The target was the effector-associated constant component EACC1 from Streptomyces.

Target sequence: MDVKLFIEKESGEDSRDVIELADDLKAELGHSCEGEIDLLFEEAQPGTAPGKGPMAMAGALLVRLGESEGPVGLLRSLFSWLARTDRAVEISVNGVEMKLTRSTPEQQERIVQAVLERIAAGS

Starting minibinder sequence: SQVKEDADEMEFIFKKMAEHTKSPKLKKEIEKTIELVKKVKNLPDKELEEYMKIPEKKMKKYMKLMKQ

All structures and binding outcomes described here came from computational prediction, not from measurement.

The first variant was Glu9Asp/Glu56Lys. Binder Glu9, in helix 1, hydrogen-bonded to target Ser15 and lay against Asp14, Arg16 and Pro54, while binder Glu56, in helix 3, had no stable contact. Carrying these mutations, the binder was predicted to be severely impaired relative to the starting design. It could not be placed reliably, perhaps because the shorter aspartate could not reproduce the hydrogen bonds, although the charge reversal may have contributed.

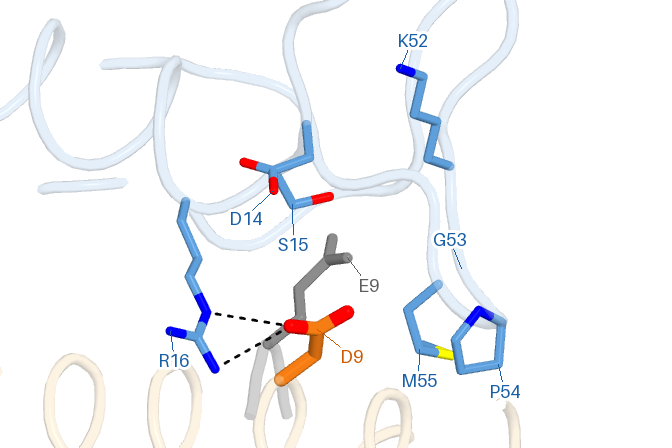
Glu9Asp is shown with the old side chain in gray, the new in orange, and target residues, including Asp14, Ser15 and Arg16, in blue. Only one of the repeated predictions is pictured each time, with dashes for its possible hydrogen bonds; some don't hold up in repeat predictions, and the text doesn't count them.

Asp6Met/Met10Ala changed two helix 1 residues that rested on target Pro54, with Asp6 also touching target Gly53. Against the starting design, the pair was predicted to make a much poorer binder. No dependable binding mode emerged, possibly because the fit against this target loop was disturbed.

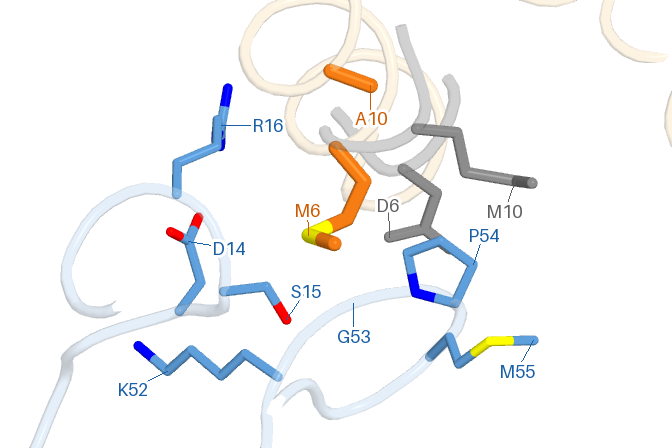
Asp6Met/Met10Ala is overlaid on the earlier pose beside target Gly53 and Pro54.

In Phe12Leu/Lys67Tyr, the original helix 1 phenylalanine covered target Arg16, Ile19 and Glu20, and the helix 3 lysine touched target Glu42. The computed outcome was a large loss of binding. The placement became uncertain; leucine may have been a poor substitute for the broad ring, but neither mutation was tested alone.

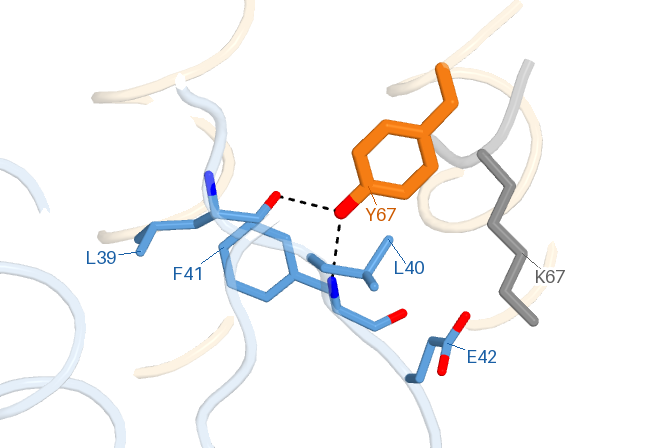
Lys67Tyr is shown near target Phe41 and Glu42.

His20Ala/Lys60Val replaced a helix 1 histidine, which hydrogen-bonded to target Asp23 and touched Leu39 and Phe41, and a helix 3 lysine lying against target Met55. The modelled interaction benefited, and this variant became the working design. Ala20 retained only the contact with target Phe41, and Val60 merely grazed target Met55. These reduced contacts did not explain the gain, though alanine's strong helix propensity may have helped.

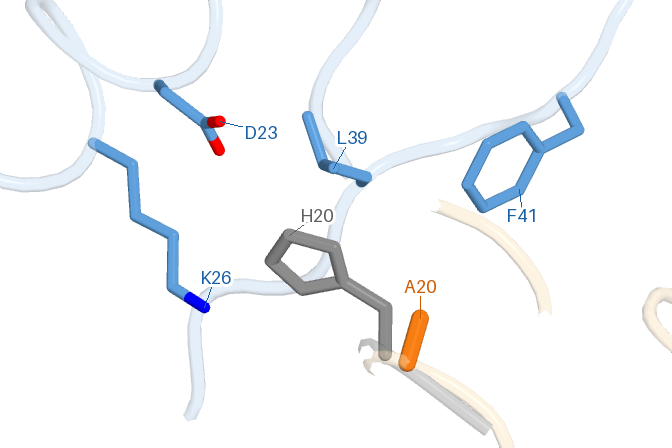
His20Ala is shown with target Asp23, Leu39 and Phe41.

Lys16Trp/Lys22Leu altered two binder lysines. Lys16, in helix 1, formed a salt bridge with target Asp23 and lay across Ile19 and Phe41, while Lys22, in a binder loop, paired with target Glu36. According to the model, the mutations sharply decreased binding relative to the working design. No reliable complex was obtained, plausibly because neither replacement could complement the target's acidic side chains.

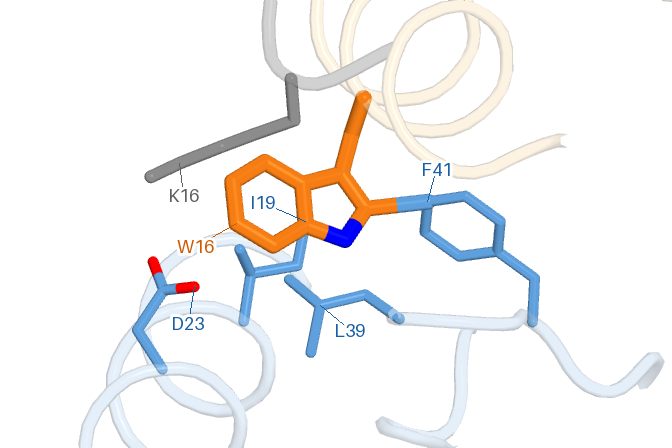
Lys16Trp is shown with target Ile19, Asp23 and Phe41.

Met17Tyr/Glu56Asp changed a helix 1 methionine resting on target Phe41 and a glutamate that now brushed target Pro54. With both mutations, the binder was greatly impaired in predicted binding. Tyr17 reached target Met57 as well as Phe41, and Asp56 still brushed target Pro54, but binder Phe12 lost contact with target Glu20. The bulkier tyrosine may have shifted helix 1, although such small contact changes hardly accounted for the size of the loss.

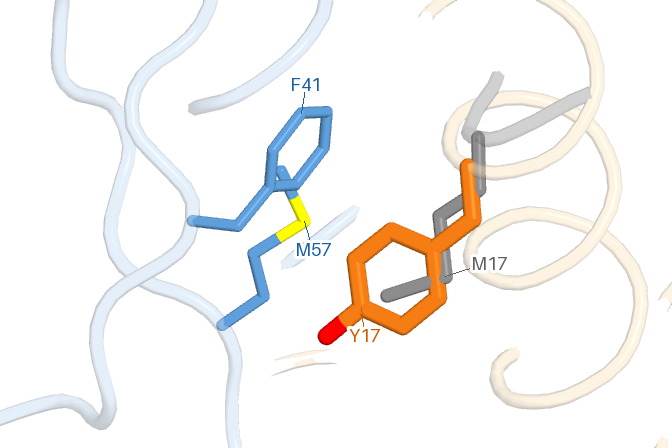
Met17Tyr is shown with target Phe41 and Met57.

Phe12Ile/Lys16Leu replaced the ring over target Arg16, Ile19 and Glu20 and the lysine paired with target Asp23. Compared with the working design, this was predicted to be a far poorer binder. Its position was unresolved, suggesting that aliphatic side chains could not stand in for the ring, the salt bridge or both.

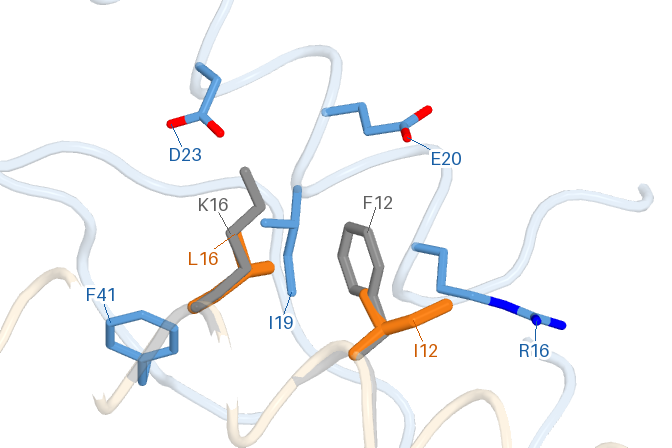
Phe12Ile/Lys16Leu is overlaid on the earlier pose beside target Arg16, Ile19 and Asp23.

Phe12Tyr/Ile13Ala added a hydroxyl to the same ring and shortened its helix 1 neighbor, which touched target Ser15 and Met57. The expected result for binding was a loss. Tyr12 kept target Arg16 and Ile19 but not Glu20, and Ala13 only skimmed target Phe41 and Met57. Looser packing at either position could have been responsible.

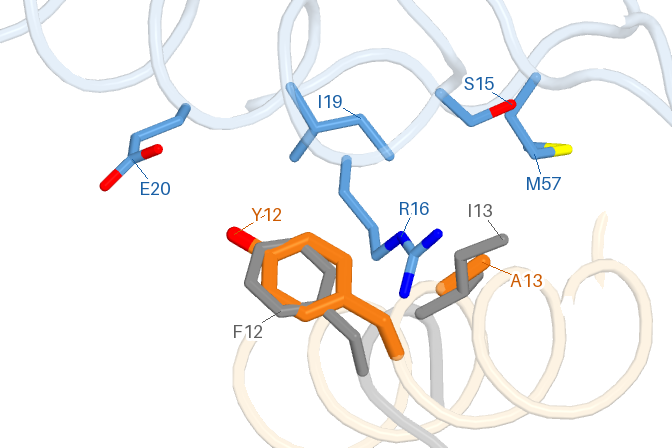
Phe12Tyr/Ile13Ala is shown with target Ser15, Arg16, Ile19, Glu20 and Met57.

Asp6Met/Phe12Glu altered the aspartate beside target Gly53 and Pro54 together with the ring lying on the target helix. The predicted interaction suffered heavily, and no convincing arrangement was found. Glutamate at binder position 12 would offer less nonpolar surface to target Ile19 and might repel target Glu20.

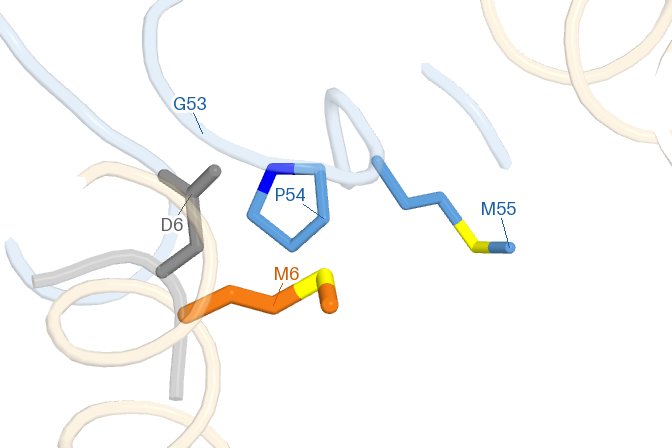
Asp6Met is overlaid on the earlier pose beside target Gly53, Pro54 and Met55.

Glu9Asp/Met10Ile changed the hydrogen-bonding partner of target Ser15 and the methionine on target Pro54. In the model, the mutations greatly decreased binding. The binder lacked a trustworthy placement, as it had with the earlier Glu9Asp variant, which cast suspicion on the shortened side chain without isolating its effect.

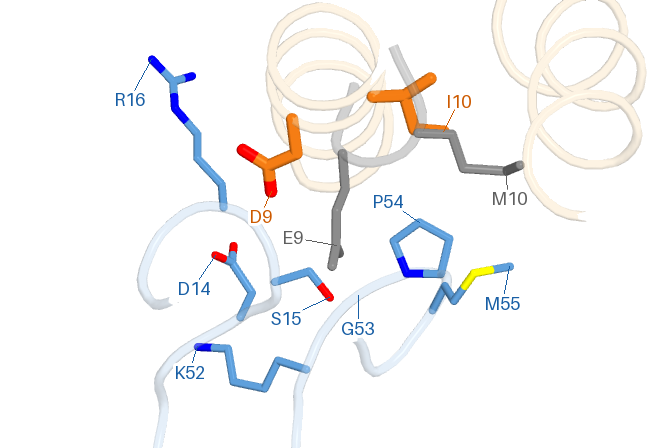
Glu9Asp/Met10Ile is shown with target Asp14, Ser15, Arg16 and Pro54.

Asp6Gln/Phe12Trp enlarged both the residue against target Gly53 and Pro54 and the ring across target Arg16, Ile19 and Glu20. Bearing this pair, the binder was predicted to be strongly impaired. Contacts could not be assigned with confidence. Tryptophan may have fitted poorly despite being aromatic, though the glutamine could also have been the cause.

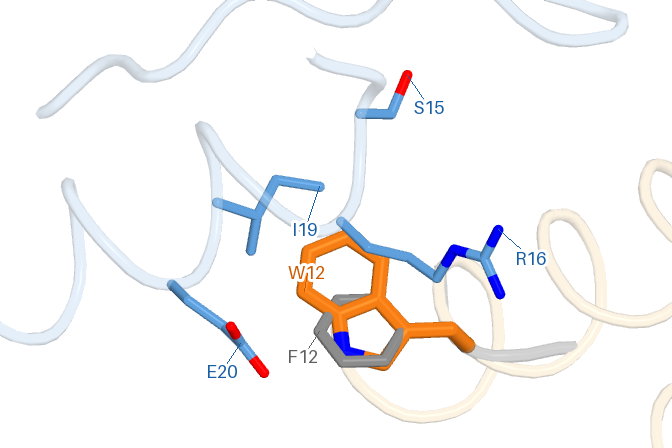
Phe12Trp is overlaid on the earlier pose beside target Arg16, Ile19 and Glu20.

Leu36Glu/Pro55Leu changed residues in binder helices 2 and 3, respectively, neither of which consistently touched the target. The mutations were predicted to yield a better binder and were carried into the working design. Neither new side chain made a stable target contact, but binder Val60 now settled against target Met55. The effect was probably indirect: proline lacks the backbone amide hydrogen used in helical hydrogen bonding, so its removal may have regularized helix 3. A contribution from Glu36 could not be excluded.

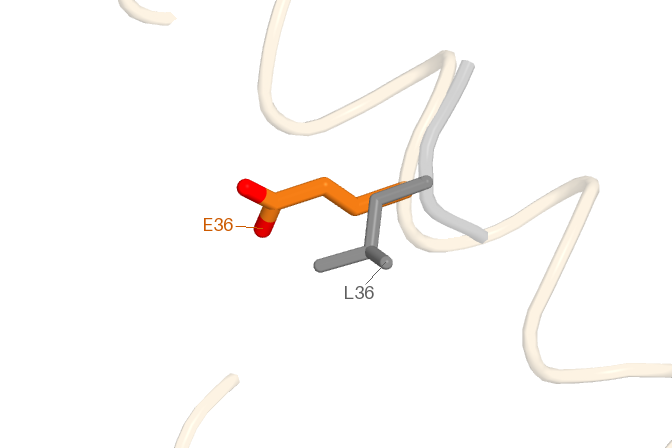
Leu36Glu is shown with no target residue near enough to be drawn.

Met10Glu/Ile13Val replaced the methionine on target Pro54 and the isoleucine against target Ser15 and Met57. Relative to the updated working design, the computed outcome was a gain in binding, and both mutations were kept. Glu10 still touched target Pro54, while Val13 contacted target Ile19 and Met57. Binder Glu56 gained a hydrogen bond to the backbone of target Met55 as binder Val60 lost its packing there. A small repositioning of the binder may have improved the fit.

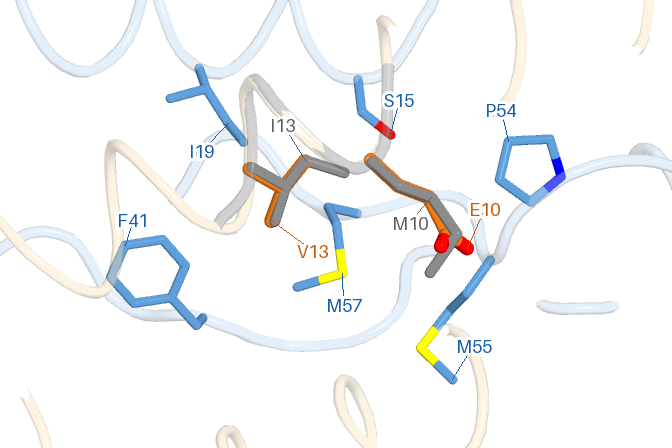
Met10Glu/Ile13Val is shown with target Ser15, Ile19, Pro54 and Met57.

Lys16Tyr/Met63Tyr replaced the salt-bridge partner of target Asp23 and a helix 3 methionine nestled among target Phe41, Glu42, Glu43, Met55 and Met57. The modelled interaction suffered greatly, and no well-defined complex resulted. Likely causes were the lost charge pair and a rigid ring crowding a space suited to flexible methionine.

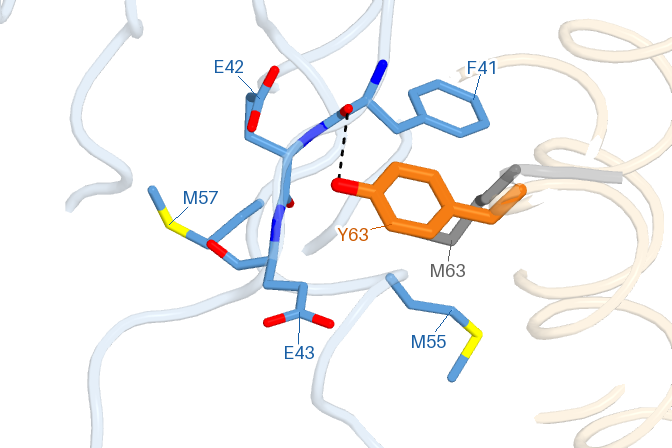
Met63Tyr is shown with target Phe41, Glu42, Glu43, Met55 and Met57.

Glu9Thr/Glu56Tyr removed two glutamates that hydrogen-bonded to target Ser15 and the backbone of target Met55, respectively. According to the prediction, this decreased binding. Thr9 barely reached target Asp14, Ser15 and Arg16, and binder Glu5 lost its salt bridge with target Arg16. Tyr56 hydrogen-bonded to the backbone of target Thr48 and lay against Pro50 and Met55, while binder Glu10 and Met59 gained contacts with target Met55. These additions apparently did not offset the losses around target Ser15 and Arg16.

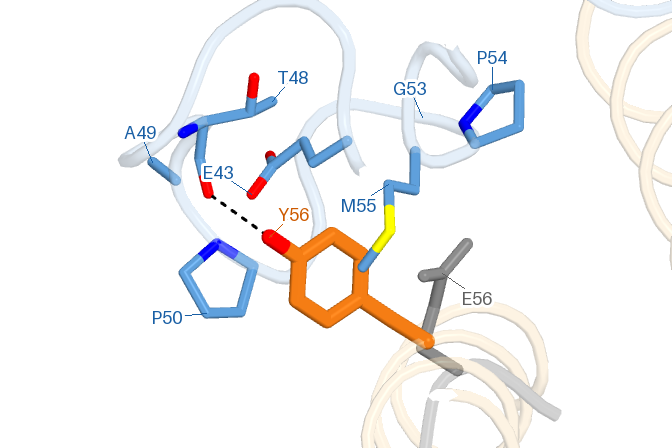
Glu56Tyr is shown with target Thr48, Pro50 and Met55.

Asp6Asn/Phe12Gln put amides in place of the aspartate on target Pro54 and the ring spanning target Arg16, Ile19 and Glu20. Against the working design, the variant was predicted to be a much poorer binder. Asn6 preserved its contact, whereas Gln12 touched only target Arg16. Lost packing on target Ile19 and Glu20 therefore seemed the likelier cause.

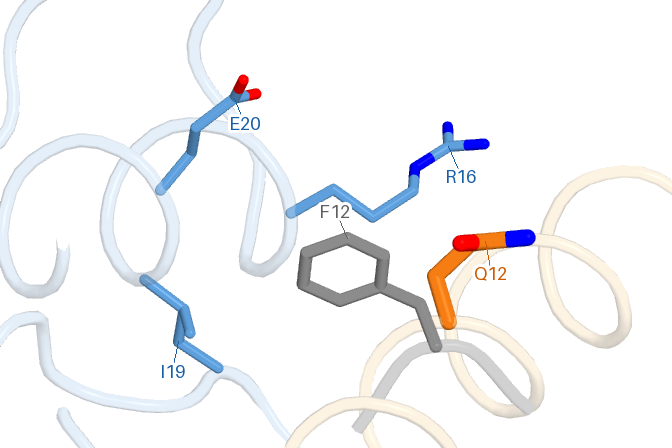
Phe12Gln is shown with target Arg16, Ile19 and Glu20.

The best design overall carried Met10Glu/Ile13Val/His20Ala/Leu36Glu/Pro55Leu/Lys60Val. It had a confidently modelled interface and was predicted to bind far better than the starting design.

Final sequence: SQVKEDADEEEFVFKKMAEATKSPKLKKEIEKTIEEVKKVKNLPDKELEEYMKILEKKMVKYMKLMKQ

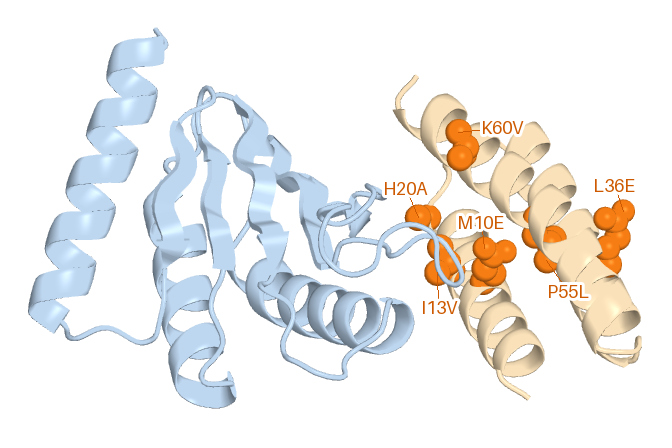
The final complex is shown with the target in pale blue, the binder in pale orange, and side chains differing from the start as orange spheres.

Taken together, the predictions favored an interface carried mainly by binder helix 1. Glu9 supplied a long hydrogen-bonding side chain for target Ser15, despite the nearby negative charge of target Asp14, and Phe12 laid a flat ring across target Arg16, Ile19 and Glu20. Complementary charges paired binder Glu5 with target Arg16, binder Lys16 with target Asp23, and binder loop residue Lys22 with target Glu36 and Asp38. The nonpolar surface formed by target Ile19, Phe41, Met55 and Met57 suited compact or flexible binder side chains: Val13, Met17 and Ala20, with Met63 and Met66 from helix 3. Binder Asp6, Glu10 and Glu56 lined the target loop at Pro54, and the favored helix 3 lacked the proline at position 55.

The predictions disfavored variants that shortened binder Glu9, replaced Asp6 or Phe12, removed the charge of Lys16, or introduced aromatic bulk at positions 16, 17 or 63. Because every mutation was tested with a partner, these preferences for individual positions remained inferences.